# Editing a minibinder against RNA polymerase subunit sigma-24

The target is RNA polymerase subunit sigma-24 from Bacillales.

Target sequence: MDLEKIASDAVSGDEDAFVMLMKAFKADLYRTAYAYLKNEQDAVDAVQETTYRAYKSIKTLKQPAYAKTWMIRIMINVCQTELKKKKRMVPQLFEESEMATDVKDSFLETAEALDSLEPDERELVHMKYFQDMTITQVAHALNMPEGTVKTKLYKSLSRLKRWFEKGEHTRVSK

Starting binder: MSEEIKRLIKKAQKAAKESPEALEKARKELYKAAKDDPKNTAKEWYQVALVLLAAPVYNEFHN

A model of the two together, with the target as the first chain:
Amino acid sequence: MDLEKIASDAVSGDEDAFVMLMKAFKADLYRTAYAYLKNEQDAVDAVQETTYRAYKSIKTLKQPAYAKTWMIRIMINVCQTELKKKKRMVPQLFEESEMATDVKDSFLETAEALDSLEPDERELVHMKYFQDMTITQVAHALNMPEGTVKTKLYKSLSRLKRWFEKGEHTRVSK
Amino acid sequence: MSEEIKRLIKKAQKAAKESPEALEKARKELYKAAKDDPKNTAKEWYQVALVLLAAPVYNEFHN
Repeated sequence: MDLEKIASDAVSGDEDAFVMLMKAFKADLYRTAYAYLKNEQDAVDAVQETTYRAYKSIKTLKQPAYAKTWMIRIMINVCQTELKKKKRMVPQLFEESEMATDVKDSFLETAEALDSLEPDERELVHMKYFQDMTITQVAHALNMPEGTVKTKLYKSLSRLKRWFEKGEHTRVSK
Repeated sequence: MSEEIKRLIKKAQKAAKESPEALEKARKELYKAAKDDPKNTAKEWYQVALVLLAAPVYNEFHN
């Protein structure tokens, strides 16, 4: 499947190409939504909203090669808006999975660290490590020089490291 | 979570202590295996993705 060709056709108004493009990215979009919202139904709703926004704005995509990063950004914006609504309306416990204790503790610590990041920091970390994007892809998606992406990403990882170091003093003795 | 994914998680964690290059190679291998696994739910993927993030943080933490 030539995703760049499909994206180019979608930008030109080919609706079948748009549908093919969405099908190609649906799993990545759903995984992104779940990582942010931690709720299956909310993630489904976010995919639907992202699809609608992407359809309305696909003609603004200037470089079809970056269709995935562009669409992940739309999803992240949808998720961040939804998270703001949840904080205002109801402080909620996110869904938790049943897992082995040692594996669960590792995931909870990292998930809490991610929740502590500023939205722009979390976006960088998500694109790089959850979507396995290159620095070049991230730089293009954010309209940001590669050097700046590297610096911001390093600062974000350093904040996570400091968070783990602080939490380690609190959690030790288990 | 499959035994193959668990093995690749351990491989990535070990590689984080060796070098940035070894870590990146192991991380990409884990990413591909987890993403291509038809049995992976979004919840399971999220758990793998947390490991993929933790490996570079551990590398910074130990270096």

Every structure and every change in binding described here is a computational prediction, with nothing measured.

## Glu60Lys

Problem: What happens when a charge is reversed near the end of the binder's third helix?

Solution: Predicted affinity decreases. Neither the starting design nor this variant settles into a reliable position on the target, so there are no trustworthy contacts to explain the difference. The starting design remains the current lead.

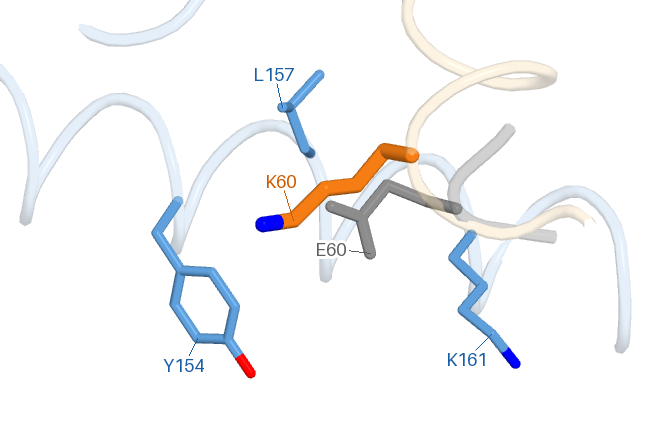
Glu60Lys, with the old side chain in gray, the new one in orange, and target Tyr154, Leu157 and Lys161 in blue. The close-ups each come from a single predicted structure, whose polar contacts are dashed; the text goes by what most predictions agree on, which may be fewer bonds.

## Trp45Phe

Problem: Earlier in the same helix, how does a smaller aromatic side chain fare?

Solution: Computed binding goes up, and this variant becomes the current lead. The binder now has a well-defined placement, with Phe45 against target Arg31. A single ring may fit here more easily than tryptophan's fused rings, though the uncertain starting complex prevents a direct comparison.

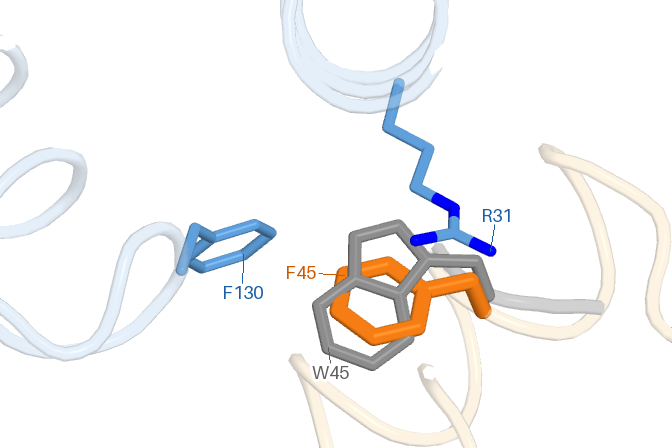
Trp45Phe beside target Arg31 and Phe130.

## Tyr46Phe

Problem: The next residue along loses only its hydroxyl group. Does that matter?

Solution: Predicted affinity decreases sharply. In the current lead, Tyr46 nestles among target Tyr34, Ala35, Lys38, Phe94 and Phe130, whereas the variant cannot be placed reliably. The hydroxyl may suit this partly polar site, but no specific hydrogen bond accounts for the loss. Tyr46 stays.

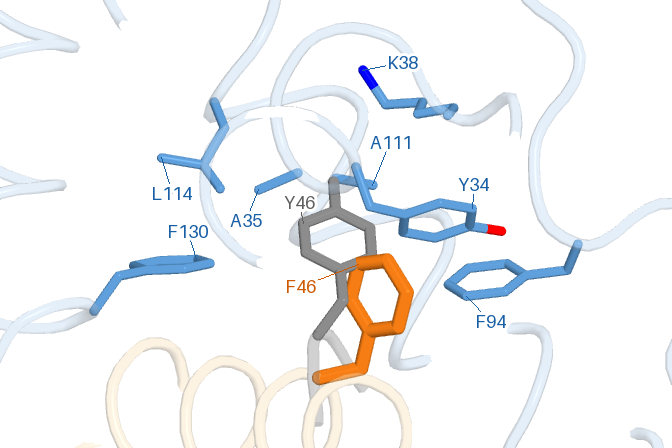
Tyr46Phe overlaid on the earlier design's pose, with target Tyr34, Ala35, Lys38, Phe94 and Phe130.

## Gln47Ile

Problem: What if a polar side chain in helix 3 becomes hydrophobic?

Solution: Computed binding goes down, so Gln47 is kept. The glutamine lies against target Phe94, Met99 and Phe107; with isoleucine, the binder's position becomes uncertain. Those nonpolar neighbours would seem to welcome the edit, but a side chain that branches close to the backbone may lack glutamine's reach and flexibility.

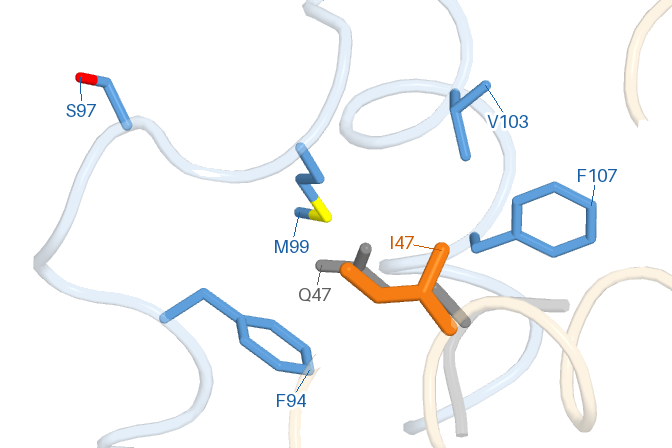
Gln47Ile near target Phe94, Met99 and Phe107.

## Arg27Phe

Problem: In helix 2, what follows from trading a positive charge for an aromatic ring?

Solution: There is a large decrease in predicted affinity. Arg27 touches target Tyr129 and sits near the similarly charged Lys128. Removing that repulsion might seem helpful, yet the variant has no dependable bound arrangement. Arginine may be better suited to a neighbourhood that also includes the target's acidic Asp132, and it is retained.

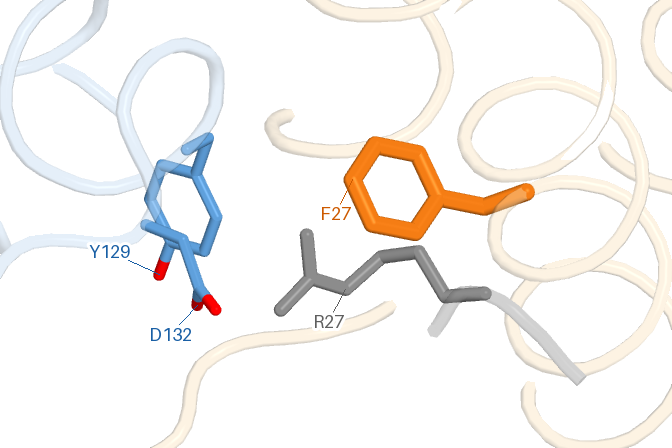
Arg27Phe with target Tyr129 and Asp132.

## Ala49Met

Problem: What does a long, flexible side chain do in place of this helix 3 alanine?

Solution: Computed binding goes down steeply, and the edit is dropped. Ala49 rests on target Phe130, while the methionine variant has no clear placement. Methionine's particular length or shape may sit poorly against the ring, but the contacts do not establish a cause.

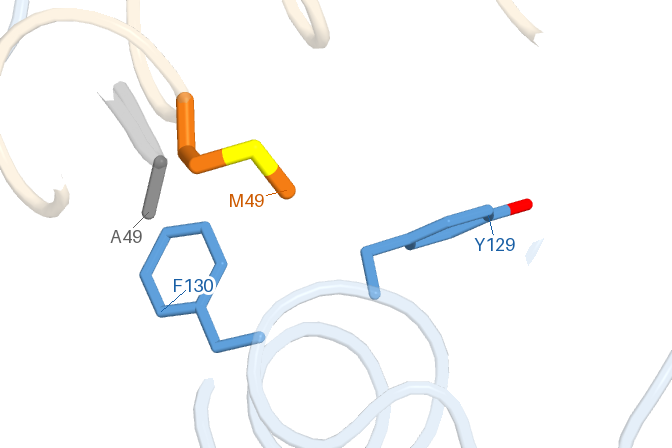
Ala49Met next to target Tyr129 and Phe130.

## Lys43His

Problem: Can histidine stand in for a lysine near the start of helix 3?

Solution: Predicted affinity decreases greatly. Lys43 lies along target Tyr34 and Phe94, and the modelled complex becomes unreliable without it. Lysine offers aromatic rings a long hydrocarbon stem and a positive tip, which the shorter, mostly neutral histidine probably cannot reproduce. The current lead stands.

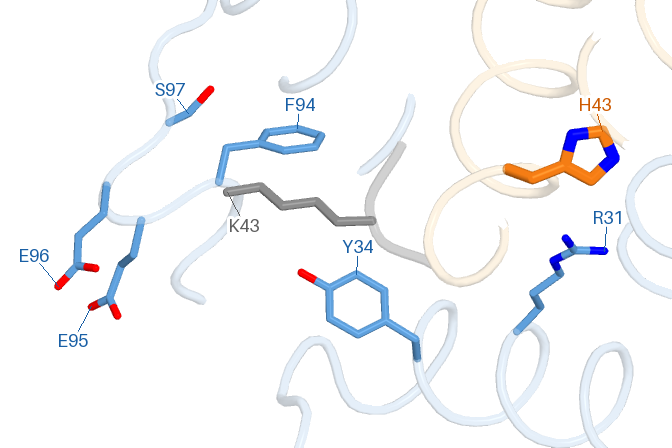
Lys43His superimposed on the earlier design's pose, with target Tyr34, Phe94, Glu95 and Glu96.

## Leu50Asp

Problem: What is the effect of putting an acid in the middle of helix 3?

Solution: Computed binding goes down by a wide margin. Leu50 fits against target Phe107, Thr110 and Ala111, and the aspartate variant loses that defined seating. The likely reason is that a largely nonpolar patch cannot repay the cost of stripping water from a carboxylate. Leucine stays.

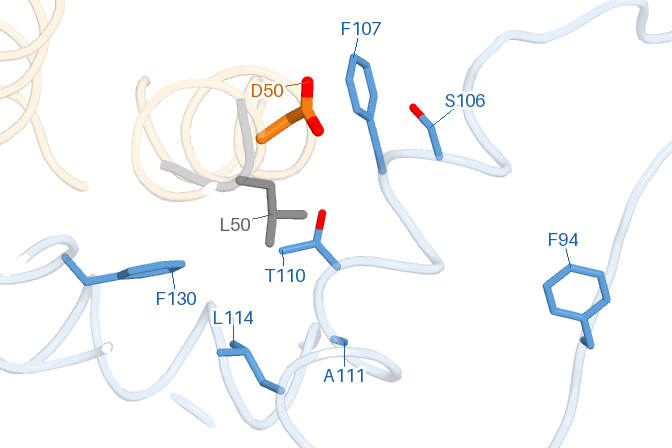
Leu50Asp facing target Phe107, Thr110 and Ala111.

## Lys35Gln

Problem: How does the binder respond when this helix 2 residue stays polar but loses its charge?

Solution: Predicted affinity decreases markedly, so Lys35 remains. It forms a salt bridge with target Asp28 and a hydrogen bond to Arg31 involving the backbone, despite the nearby positive charge of Lys68. The variant's placement is uncertain. Glutamine cannot form the salt bridge, which suggests that this attraction outweighs the repulsion.

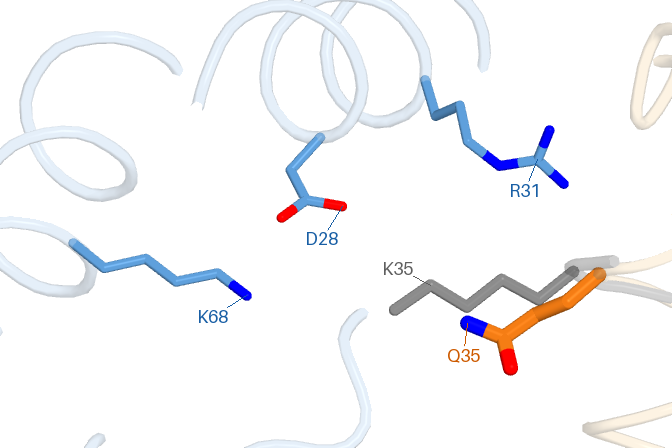
Lys35Gln among target Asp28, Arg31 and Lys68.

## Leu50Tyr

Problem: Back at position 50, how does a large aromatic side chain compare with leucine?

Solution: Computed binding goes down, though less than with aspartate, and the current lead is unchanged. Leucine's contacts with target Phe107, Thr110 and Ala111 again give way to an unresolved complex. Tyrosine keeps some hydrophobic character, but the two variants together suggest a preference for a medium-sized, nonpolar side chain.

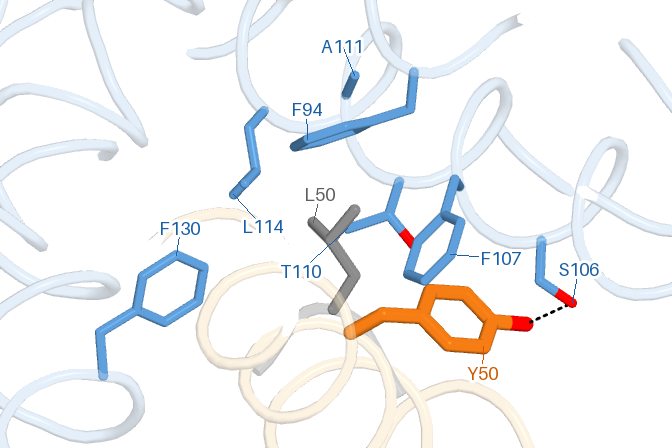
Leu50Tyr with target Phe107, Thr110, Ala111 and Leu114.

## Tyr31Leu

Problem: What if an aromatic residue in helix 2 becomes aliphatic?

Solution: A steep decrease in predicted affinity follows, and Tyr31 is kept. It leans on target Gln131 and Asp132, while the leucine variant finds no convincing position. Leucine has neither the flat ring nor the hydroxyl, and is presumably a poorer match for these polar neighbours.

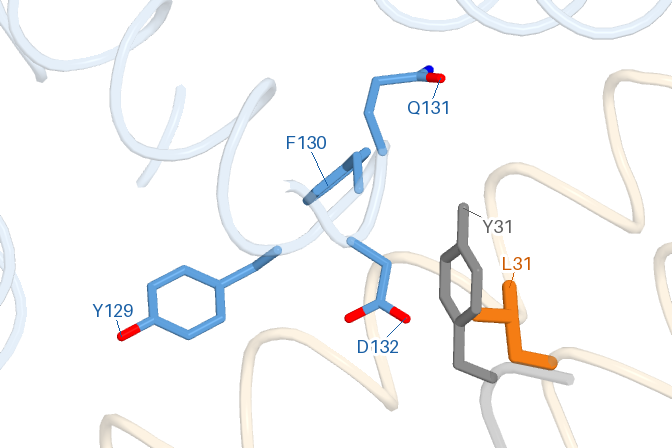
Tyr31Leu beside target Phe130, Gln131 and Asp132.

## Pro56Lys

Problem: What comes of replacing a proline within helix 3 with lysine?

Solution: Predicted affinity increases substantially, making this variant the current lead. Pro56 touches target Tyr129; Lys56 keeps that contact and also reaches Leu157. Farther along the binder, Glu60 gains a contact with target Tyr154, and Phe61 with Ser158.

Proline lacks the backbone hydrogen that a regular helix uses for hydrogen bonding. Removing it plausibly lets the end of the helix settle against the target, although this variant cannot separate that effect from the contribution of lysine's long side chain.

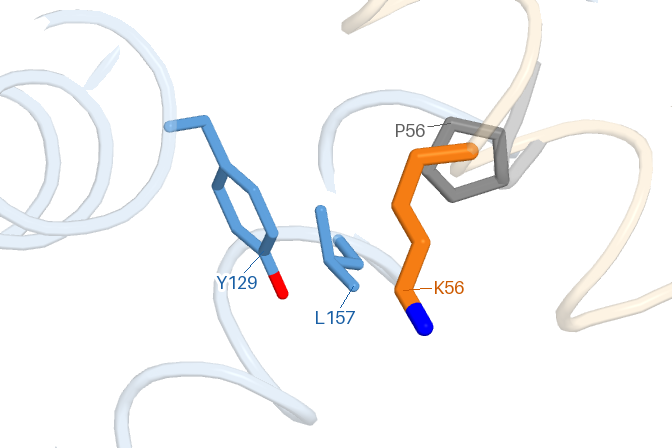
Pro56Lys with target Tyr129 and Leu157.

## Ala54Arg

Problem: What does a long, positive side chain do at this helix 3 position?

Solution: Computed binding holds about steady. Ala54 only grazes target Thr110, whereas arginine forms a salt bridge with Glu109 and contacts Phe164. It also approaches the target's positive Arg171, which may cancel the benefit. The edit is not carried forward.

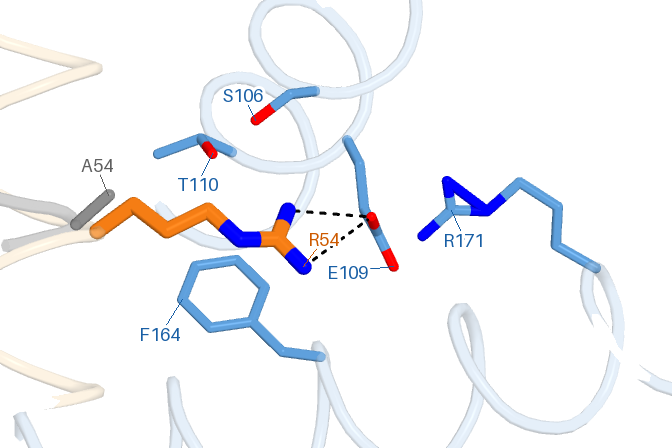
Ala54Arg among target Glu109, Thr110, Phe164 and Arg171.

## Lys35Trp

Problem: Can a bulky aromatic residue take the place of the lysine in helix 2?

Solution: Predicted affinity decreases heavily, and Lys35 stays. Tryptophan spreads across target Ala27, Asp28 and Arg31 and preserves the backbone hydrogen bond with Arg31, but the salt bridge to Asp28 is gone. Both replacements at this position remove the charge, pointing to that ion pair as something extra packing does not replace.

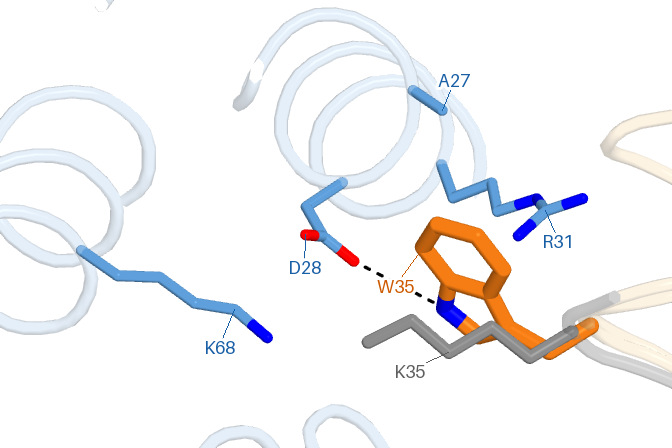
Lys35Trp near target Ala27, Asp28, Arg31 and Lys68.

## Phe61Lys

Problem: At the far end of helix 3, what happens when a ring gives way to a charge?

Solution: Computed binding goes down. Phe61 contacts target Tyr154, Leu157, Ser158 and Lys161; lysine keeps only Lys161 and adds a salt bridge to Glu168. Elsewhere, binder Met1 picks up target Met99, but binder Leu53, Lys56 and Glu60 lose touch with target Phe130, Leu157 and Tyr154, respectively. The ring appears to hold down this whole end of the helix, and it is retained.

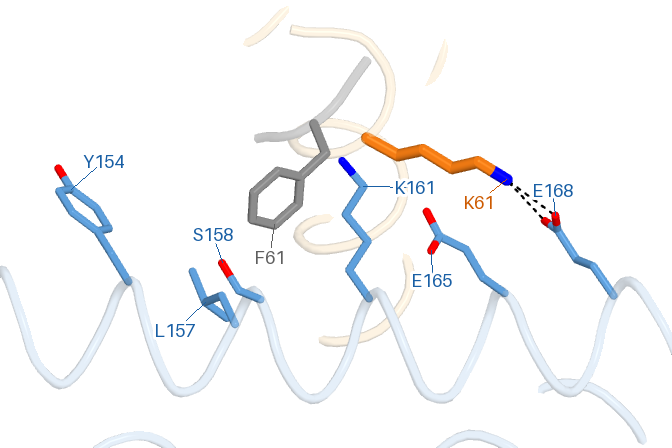
Phe61Lys with target Tyr154, Leu157, Ser158, Lys161 and Glu168.

## Ala54Asn

Problem: How does a short, neutral amide fare at position 54?

Solution: Predicted affinity is essentially unchanged, so alanine stays. Asparagine brushes target Thr110, as alanine does, and only skims Phe164. Since arginine also makes little difference, this position probably lies at a tolerant edge of the interface.

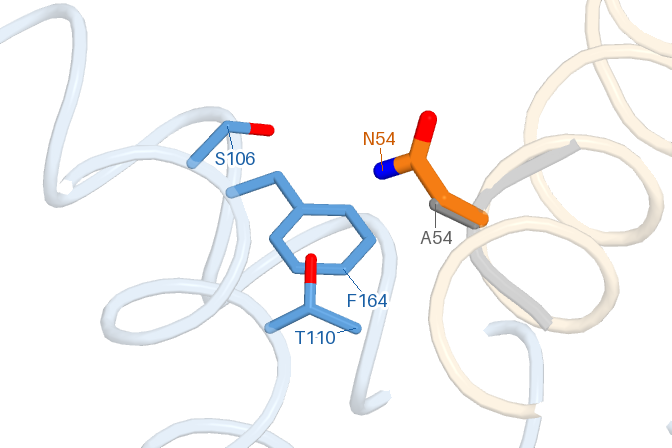
Ala54Asn near target Ser106, Thr110 and Phe164.

## Ala49Leu

Problem: What does a branched hydrophobic side chain do at position 49?

Solution: Computed binding stays about level, and the current lead is kept. Leucine rests on target Phe130 just as alanine does, while binder Ala42 loses its contact with target Arg31. Size alone therefore seems not to explain the methionine result. Shape may matter, as may the background, since only the leucine variant includes Pro56Lys.

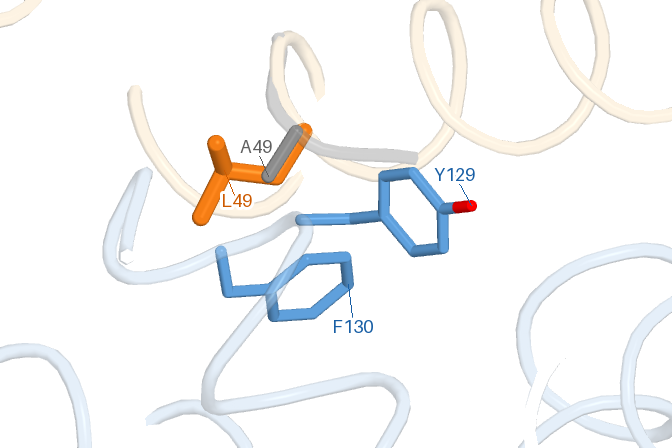
Ala49Leu alongside target Tyr129 and Phe130.

## The final design

The best design overall carries Trp45Phe and Pro56Lys. Its predicted affinity is far higher than that of the starting binder, and its interface is modelled with confidence.

Final binder: MSEEIKRLIKKAQKAAKESPEALEKARKELYKAAKDDPKNTAKEFYQVALVLLAAKVYNEFHN

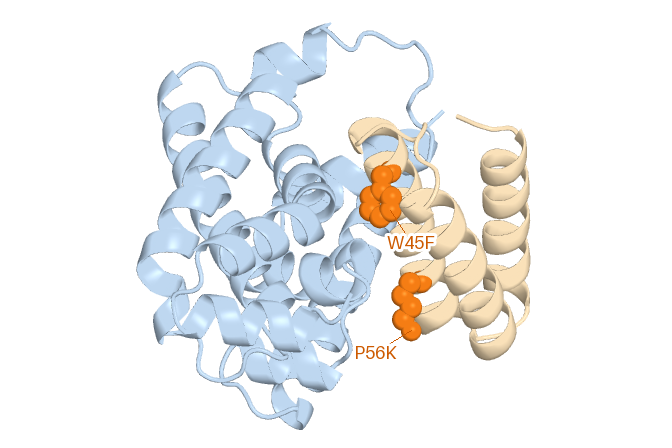
The whole final complex, with the target in pale blue, the binder in pale orange and the side chains that differ from the start as orange spheres.

## What this target wants from a binder

The predictions favor a long, proline-free helix that presents rings and hydrocarbon chains to the target. At its near end, they favor phenylalanine at binder position 45 against target Arg31, lysine at 43 along Tyr34, and tyrosine at 46 among Tyr34, Ala35, Lys38 and Phe130. In the middle, a flexible glutamine at 47 and a nonpolar leucine at 50 meet target Phe107. At the far end, lysine at 56 reaches target Tyr129 and Leu157, while phenylalanine at 61 covers the patch around Tyr154. Binder Leu53 and Val57 add hydrophobic contacts with target Leu160, though neither is varied here.

From helix 2, the predictions favor polar partners: binder Lys35 pairs with target Asp28, Arg27 pairs with Asp132 in the final complex, and Tyr31 hydrogen-bonds to the backbone of Phe130.

Position 54 tolerates alanine, arginine or asparagine, and position 49 accepts alanine or leucine. The predictions argue against removing the charges at 27, 35 and 43, replacing either interface tyrosine, or using isoleucine at 47, methionine at 49, or aspartate or tyrosine at 50. They also disfavor giving up the ring at 61, even in exchange for a new salt bridge.